Side-chain swaps in a nanobody against an SCP domain-containing protein

The surface covered by the binder comprised the N-terminal stretch and neighbouring helices of an SCP domain-containing protein from Plakobranchidae. The binder was a 119-residue nanobody. The structures, and the binding outcomes derived from them, were computed rather than measured.

Target sequence: MNVFAETSLTLLATLTPVTRAAITALTESDRQFLLQKHNTYRANENAVTMPDLTWSASLASEAQAWADNCNFAHQTGQSWGENIAARTSGLSTNQNAMSLMVDQWTSESQYNTDGSFSCCSSSDYSCCHLTQVVWAATTEVGCGLAMCSTLTTSSGSMSDAAYLVCYYNPRGNSPTPTCTWDWSPYQVASK

Starting nanobody: EVQLVESGGGLVQPGGSLRLSCAASGFLLRYFYMSWVRQAPGKGLEWVSYISIIGDTTNYADSVKGRFTISRDNSKNTLYLQMNSLRAEDTASYYCARVNFFTGLPDVWGQGTLVTVSS

In silico complex, binder last:
């Protein structure tokens, strides 16, 4: 039993799928929800400093343009950080879908049991979405949300998928080649 | 050693209230979506509710909306279900479930706690 599955009511005389009209363009309330959700997770971290993010309209415009391409891939060649997620379930409202998708990123905390964040490194990408969400040096976020009738992936496609793209500036997950022990998103010692 | 243990079930009259608890051990609740699922006698499993990691989003089956409230206290590693305005059709074993985030399927179940709504 998939707890995120939602069943559309379909009348036998009209066998067309009920389109989930709830996934729409982001509203101001949706932008504030995404921002507050990031900042709640950031505030819960055990870091000496973890400033709240502010919303960037320019990052959001770029993230929306990428989401609208319906290509589930990281955009290359950009100077900002990027988290992407896609779902075909839990799409009853923008905020429910976005909550699930941000929580997909932050649920990676299960791989950070010793608190070292070594799960995000040059050889382990298990928690790199999480480390971007809680990257202390990042100051801005902007996101786009698309409903893709076909979302292209590296292995094929997903039908009727919501696609969330968030951009971050300054980008996280950017350890220098000489400082591999600095994979911690805190950038300073934890409290 | 990952375990979920429900408590708080019992016999209650229609219109009454109960609060179910689910204690988690062997893992930290704060990393997971959590769910309540119920099974009426002789029936299949019915999803009741789920709650997001920080509790900012909750979802309910139509049969319980407005009467049941899911909540969590991550500092106590405990999930709750407040059940108000109970009806005979709410009679079931209630299971706490940890959700595999990527599949949406429960991957850890409790043993259940029986709720009987009867006059």
């Amino acid at each position: 039993m998939n707890v995120f599955a939602e069943t559309s009511l379909t009348l036998l005389a009209t066998l067309t799928p009920v389109t989930r009209a709830a996934i729409t363009a982001l509203t101001e309330s949706d932008r504030q929800f995404l921002l507050q959700k990031h900042n709640t997770y950031r505030a819960n971290e055990n870091a000496v400093t973890m400033p709240d993010l502010t919303w960037s309209a320019s990052l959001a415009s770029e993230a929306q343009a990428w989401a609208d391409n319906c290509n589930f891939a990281h955009q290359t060649g950009q100077s900002w950080g990027e988290n992407i997620a896609a779902r075909t379930s839990g799409l009853s409202t923008n905020q429910n879908a976005m909550s699930l998708m941000v929580d997909q990123w932050t649920s990676e905390s299960q791989y950070n049991t010793d608190g070292s964040f070594s799960c995000c490194s040059s050889s382990d990408y298990s928690c790199c979405h999480l480390t971007q969400v809680v990257w202390a040096a990042t100051t801005e976020v902007g996101c786009g949300l698309a409903m893709c009738s076909t979302l292209t992936t590296s292995s094929g496609s997903m039908s009727d998928a919501a696609y969330l793209v968030c951009y971050y500036n300054p980008r996280g997950n950017s350890p220098t080649p000489t400082c591999t022990w600095d994979w911690s998103p805190y950038q300073v010692a934890s409290k | 050693e990952v375990q979920l243990v429900e408590s708080g079930g019992g016999l209650v009259q229609p219109g009454g209230s109960l609060r179910l608890s689910c204690a988690a051990s062997g893992f930290l609740l704060r990393y997971f979506y959590m769910s309540w699922v119920r099974q009426a006698p002789g029936k299949g499993l019915e999803w009741v509710s789920y709650i997001s990691i920080i509790g900012d989003t909750t979802n309910y089956a139509d049969s319980v909306k407005g009467r049941f409230t899911i909540s969590r206290d991550n500092s106590k590693n405990t999930l709750y279900l407040q059940m108000n305005s109970l009806r005979a059709e709410d009679t079931a074993s209630y299971y706490c479930a940890r959700v595999n985030f990527f599949t949406g399927l429960p991957d850890v179940w409790g043993q259940g706690t029986l709720v009987t709504v009867s006059s």

Numbering runs sequentially along each chain, not by an antibody scheme. Every swap was made in the binder, and each variant was compared with the working design, the best found up to that point.

1. With F32W+T57S applied, predicted binding went up. In CDR1, W32 lay against the target's Q110 as phenylalanine had, perhaps offering it a broader ring. In CDR2, S57 gave up threonine's hydrogen bond and packing with target S99, while framework W47 gained contact with target E6. Neither swap could be credited separately, and both entered the working design.

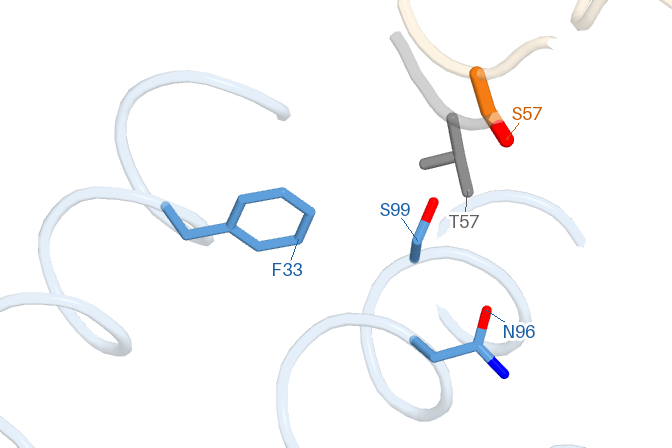
T57S near target N96 and S99, with the old side chain gray, the new one orange and target residues blue. Throughout, dashed lines are the polar contacts of just the one model drawn; only those that persist from model to model count as bonds in the text.

2. F101R left the working design much the better predicted binder. In CDR3, F101 had rested on the target's F4, D103, Q104 and S107, its backbone bonded to Q110. The arginine variant could not be placed reliably, suggesting that a flexible, charged chain was a poor substitute for the ring, even beside an aspartate.

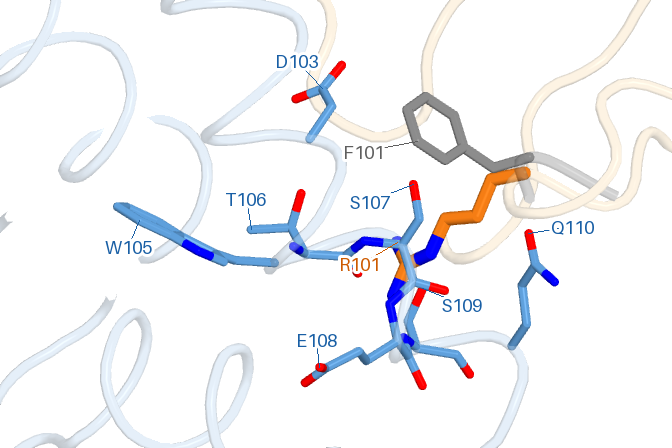
F101R overlaid on the earlier design's pose, near target D103, S107 and Q110.

3. Y31I+Y50W made the binder a looser partner in the prediction. I31 in CDR1 kept tyrosine's contacts with target S109 and reached T113. W50 in CDR2 still covered target V3, F4 and T7, adding a hydrogen bond to the V3 backbone. The binder's I53 lost target S107, but bonds formed elsewhere, so the contacts did not readily explain the decline.

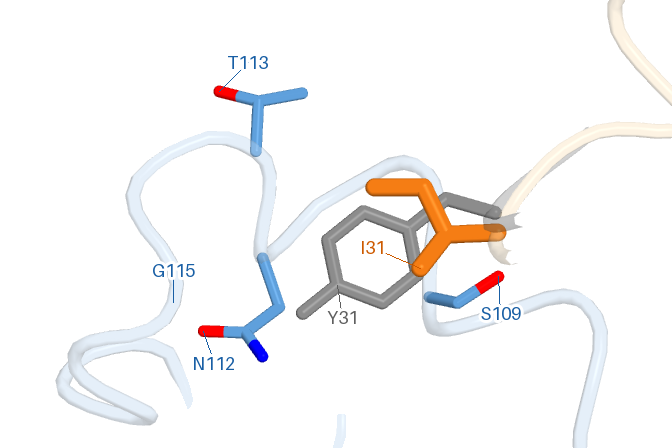
Y31I with target S109, N112 and T113.

4. For the Y33F variant, the modelled interface bound better. Removing this CDR1 hydroxyl ended the hydrogen bond and packing with target D103 but preserved ring contact with target F4. The binder's Y31 and N100 gained hydrogen bonds to target E45 and Q110, respectively. The hydroxyl may not have repaid the cost of shedding its water. F33 was carried forward.

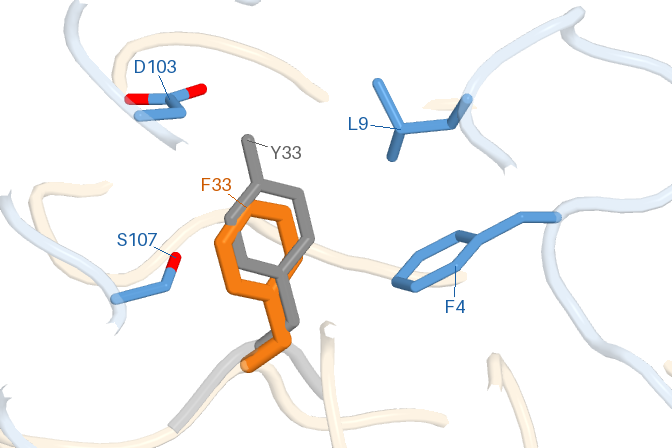
Y33F with target F4, D103 and S107.

5. The pair R30N+D56W greatly impaired predicted binding. N30 in CDR1 still hydrogen-bonded to target N44 but lacked arginine's packing there. In CDR2, W56 traded a salt bridge with target K37 for contact with the target's F33, Q36, K37 and T40. The pose shifted, and the added bulk apparently did not compensate, although either swap could have been responsible.

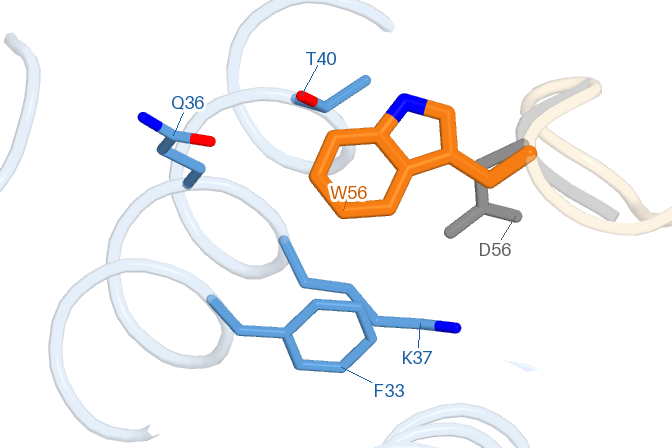
D56W with target F33, Q36, K37 and T40.

6. When I54L+T103H was applied, predicted binding fell sharply. I54 in CDR2 had sat against target T40, Y41 and N44, and the backbone of T103 in CDR3 had bonded to target N2. Both swaps removed a β-branched side chain, but without a dependable pose the cause remained open.

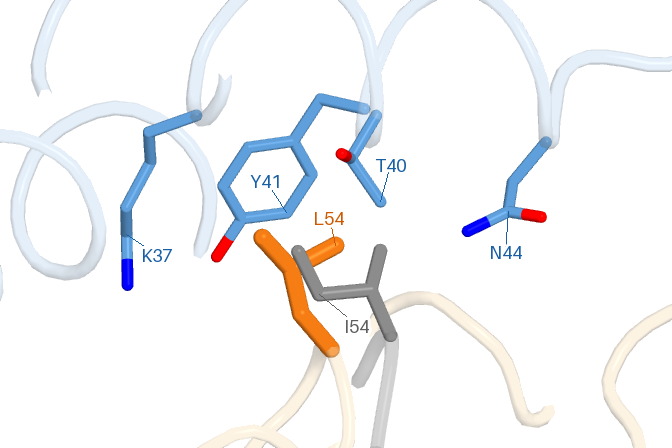
I54L with target T40, Y41 and N44.

7. Against I53T+F101W, the working design remained the better predicted binder. I53 in CDR2 had packed against target Y41 and S107, whereas the smaller, polar threonine only grazed Y41 and S109. W101 kept most of phenylalanine's contacts but lost target L11. The pose moved, separating the binder's R30 from target N44, possibly because position 53 offered less support.

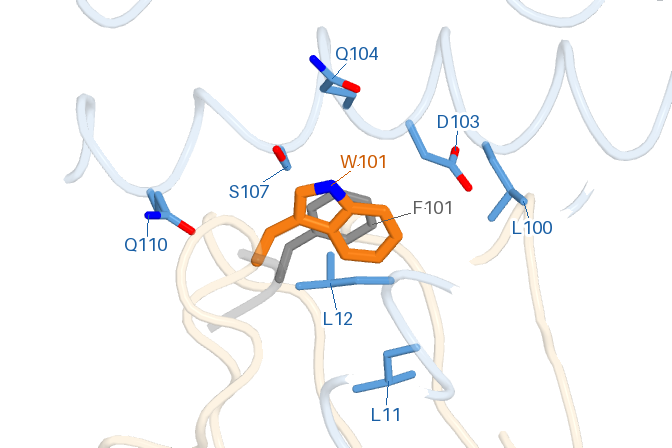
F101W with target L11, D103, Q104 and S107.

8. F101S+T103N gave the target a far looser predicted partner. S101 retained the backbone bond to target Q110 but none of the ring's packing, and N103 lost the backbone bond to target N2. The binder shifted, consistent with CDR3 having lost two supports at once.

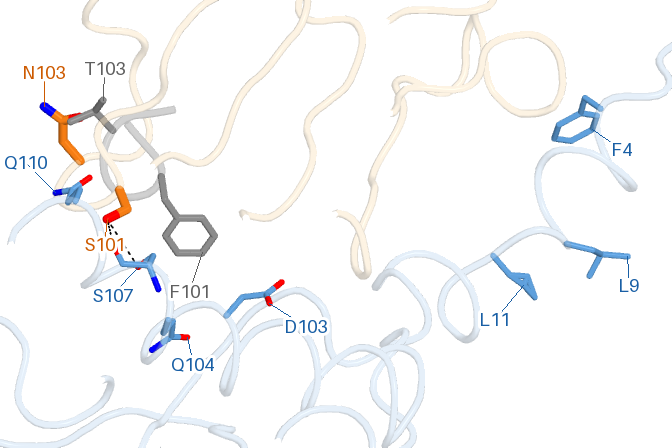
F101S+T103N with target F4, D103, Q104, S107 and Q110.

9. For I53A+N100Y, the interface was predicted to bind much worse. Alanine removed most of the side chain that had met target Y41 and S107, and tyrosine replaced the CDR3 amide bonded to target Q110. Either a gap or crowding was plausible, but no trustworthy pose emerged to distinguish them.

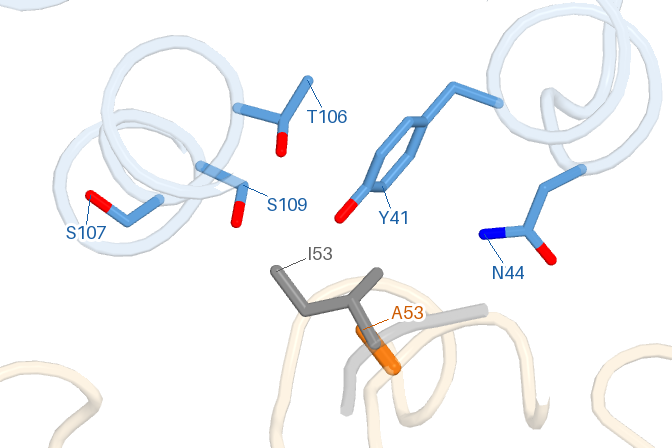
I53A with target Y41, S107 and S109.

10. The single swap R30F severely impaired predicted binding. The ring packed against target Y41 and N44, but the backbone hydrogen bond to N44 disappeared. As the pose shifted, the binder's framework N74 also lost its bond to N44, and its T103 lost target N2. Arginine therefore seemed to suit this polar edge better than a rigid hydrophobic ring.

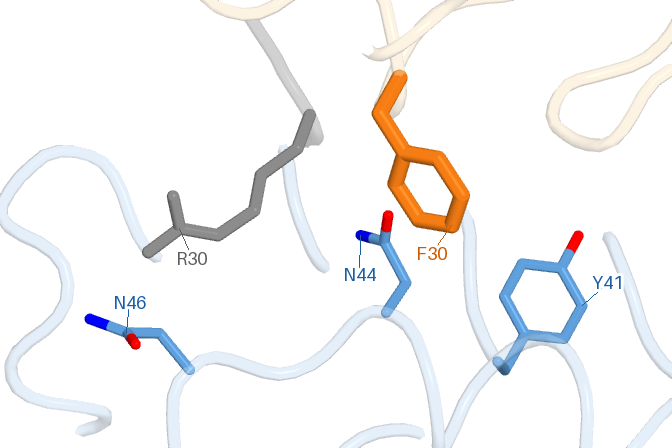
R30F with target Y41, N44 and N46.

11. With L29F+L105E applied, predicted binding rose. Position 29 in CDR1 made no persistent target contact before or after. In CDR3, L105 had packed against target M1 and N2, while glutamate only brushed M1. The binder's R30 regained a hydrogen bond to the backbone of target N44. The direct contacts did not explain the gain, which may have reflected loop shape. Both swaps joined the working design.

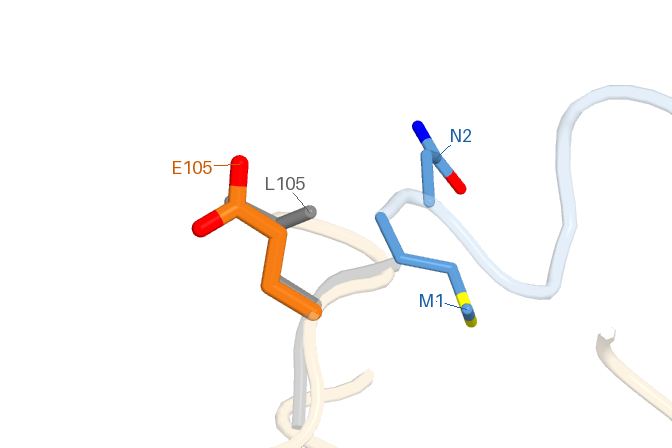
L105E with target M1 and N2.

12. Y31L+I54G left the working design far ahead in predicted binding. Y31 had by then been hydrogen-bonding to target E45 and N112. Leucine could supply neither bond, though it kept a backbone bond to target S109 and reached Q110 and T113. G54 lost all steady contact with target T40, Y41 and N44. The binder adopted a different pose, plausibly through both losses.

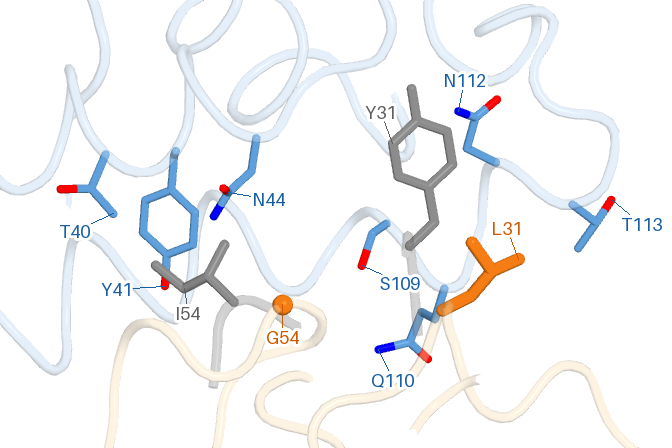
Y31L+I54G with target T40, Y41, N44, S109 and N112.

13. Y31N+N100T made a much looser partner in the model. N31 stayed on target S109 but, though polar, lost the bonds to E45 and N112, probably for lack of reach. T100 touched target Q110 without asparagine's hydrogen bond. In the shifted pose, the binder's R30 left target N44 and its F33 left target F4.

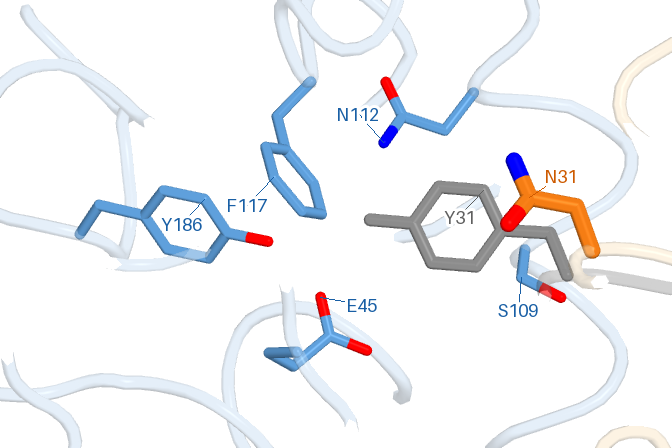
Y31N with target E45, S109 and N112.

14. For F33V+G104D, the modelled interface bound far worse. V33 met target L100 instead of F4. In CDR3, G104 had paired backbone to backbone with target V3, whereas D104 formed a salt bridge with target R87 and a hydrogen bond to S89. These belonged to a different pose, suggesting that the original fit depended on the ring, the glycine or both.

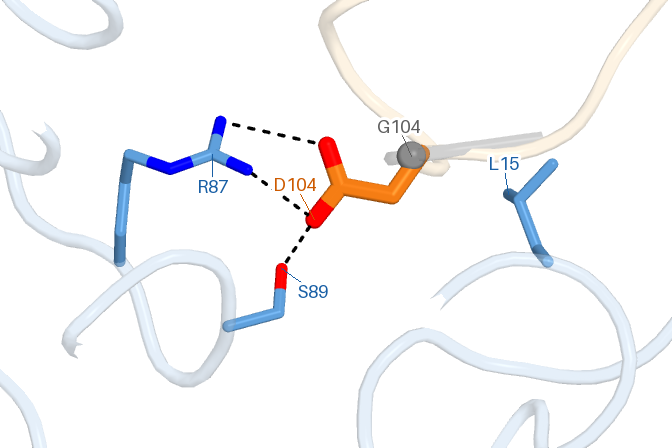
G104D near target L15, R87 and S89, with the earlier binder overlaid on the variant's pose.

15. I54L on its own greatly impaired predicted binding. Leucine touched the same target residues as isoleucine, T40, Y41 and N44, so the contacts offered no explanation. The isomers differ in where they branch, which may have mattered against this helix. This swap alone might also have accounted for the decline in variant 6.

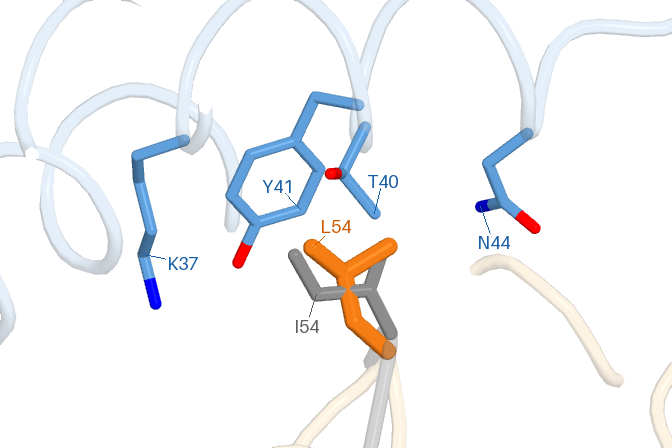
I54L with target K37, T40, Y41 and N44.

16. With L28N+F101W applied, predicted binding dropped steeply. L28 in CDR1 had rested against target D114, and F101 against target F4, Q104 and S107. The variant's placement was too uncertain to show new contacts. Tryptophan at 101 had now appeared in two weaker variants, though never alone.

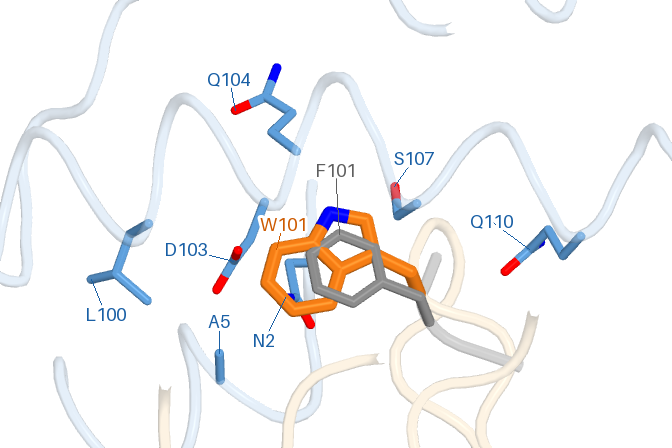
F101W with target D103, Q104, S107 and Q110.

17. Beside Y31D+D56R, the working design was much the stronger predicted binder. The swaps put an acid where tyrosine had bonded to target E45, and a base where aspartate had paired with target K37. Repulsion at either site was a reasonable inference, although no reliable pose was available to confirm it.

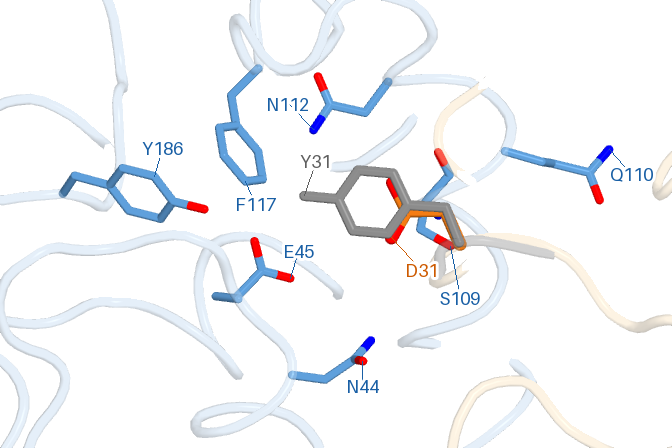
Y31D overlaid on the earlier design's pose, near target E45, S109 and N112.

18. F33K+F102N produced a far looser predicted partner. K33 lost the ring's contact with target F4 and found no lasting replacement. In CDR3, F102 had spanned target S107, E108, Q110 and Y111, whereas asparagine only skimmed Q110. The pose shifted, and framework V37 and W47 lost target M1 and V3. Losing two aromatic surfaces was the likely cause.

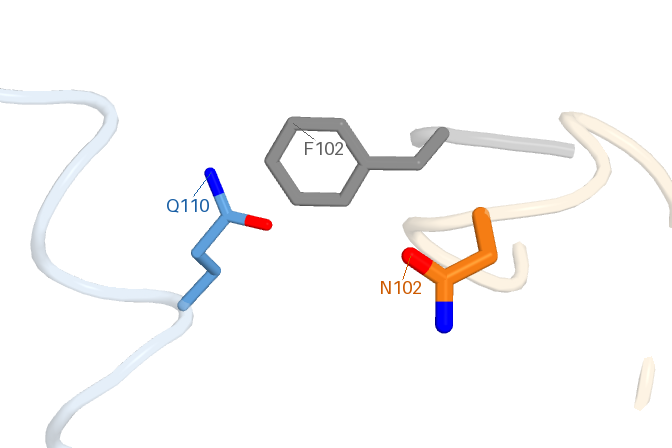
F102N near target Q110, with the earlier binder overlaid on the variant's pose.

The best design overall was variant 11, carrying L29F+F32W+Y33F+T57S+L105E. It had a confidently modelled interface and was predicted to bind far better than the starting nanobody.

Final nanobody: EVQLVESGGGLVQPGGSLRLSCAASGFLFRYWFMSWVRQAPGKGLEWVSYISIIGDSTNYADSVKGRFTISRDNSKNTLYLQMNSLRAEDTASYYCARVNFFTGEPDVWGQGTLVTVSS

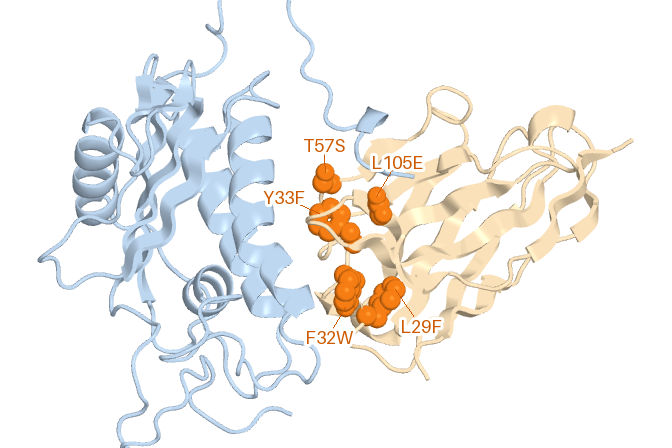
The final complex, with the target pale blue, the binder pale orange and side chains that differ from the start as orange spheres.

Against this target, the predictions favored keeping particular side chains at three patches. At the target's N-terminus, they favored phenylalanine over tyrosine at binder position 33, facing F4, with binder T103 and G104 making backbone bonds to N2 and V3. Along the target's Q104 to Y111 stretch, they favored aromatic rings at binder positions 32, 101 and 102 and an amide at 100. Around target K37 to E45, they favored isoleucines at binder positions 53 and 54, arginine at 30, tyrosine at 31 and aspartate at 56.

The evidence was firmest for binder R30, F33, I54 and F101, where single swaps isolated the effect, and the other preferences rested on paired swaps. The predictions argued against shrinking or charging the packing rings, placing like charges opposite target K37 or E45, and assuming that leucine could stand in for isoleucine. They did not require every contact to be kept, since each improvement gave up at least one.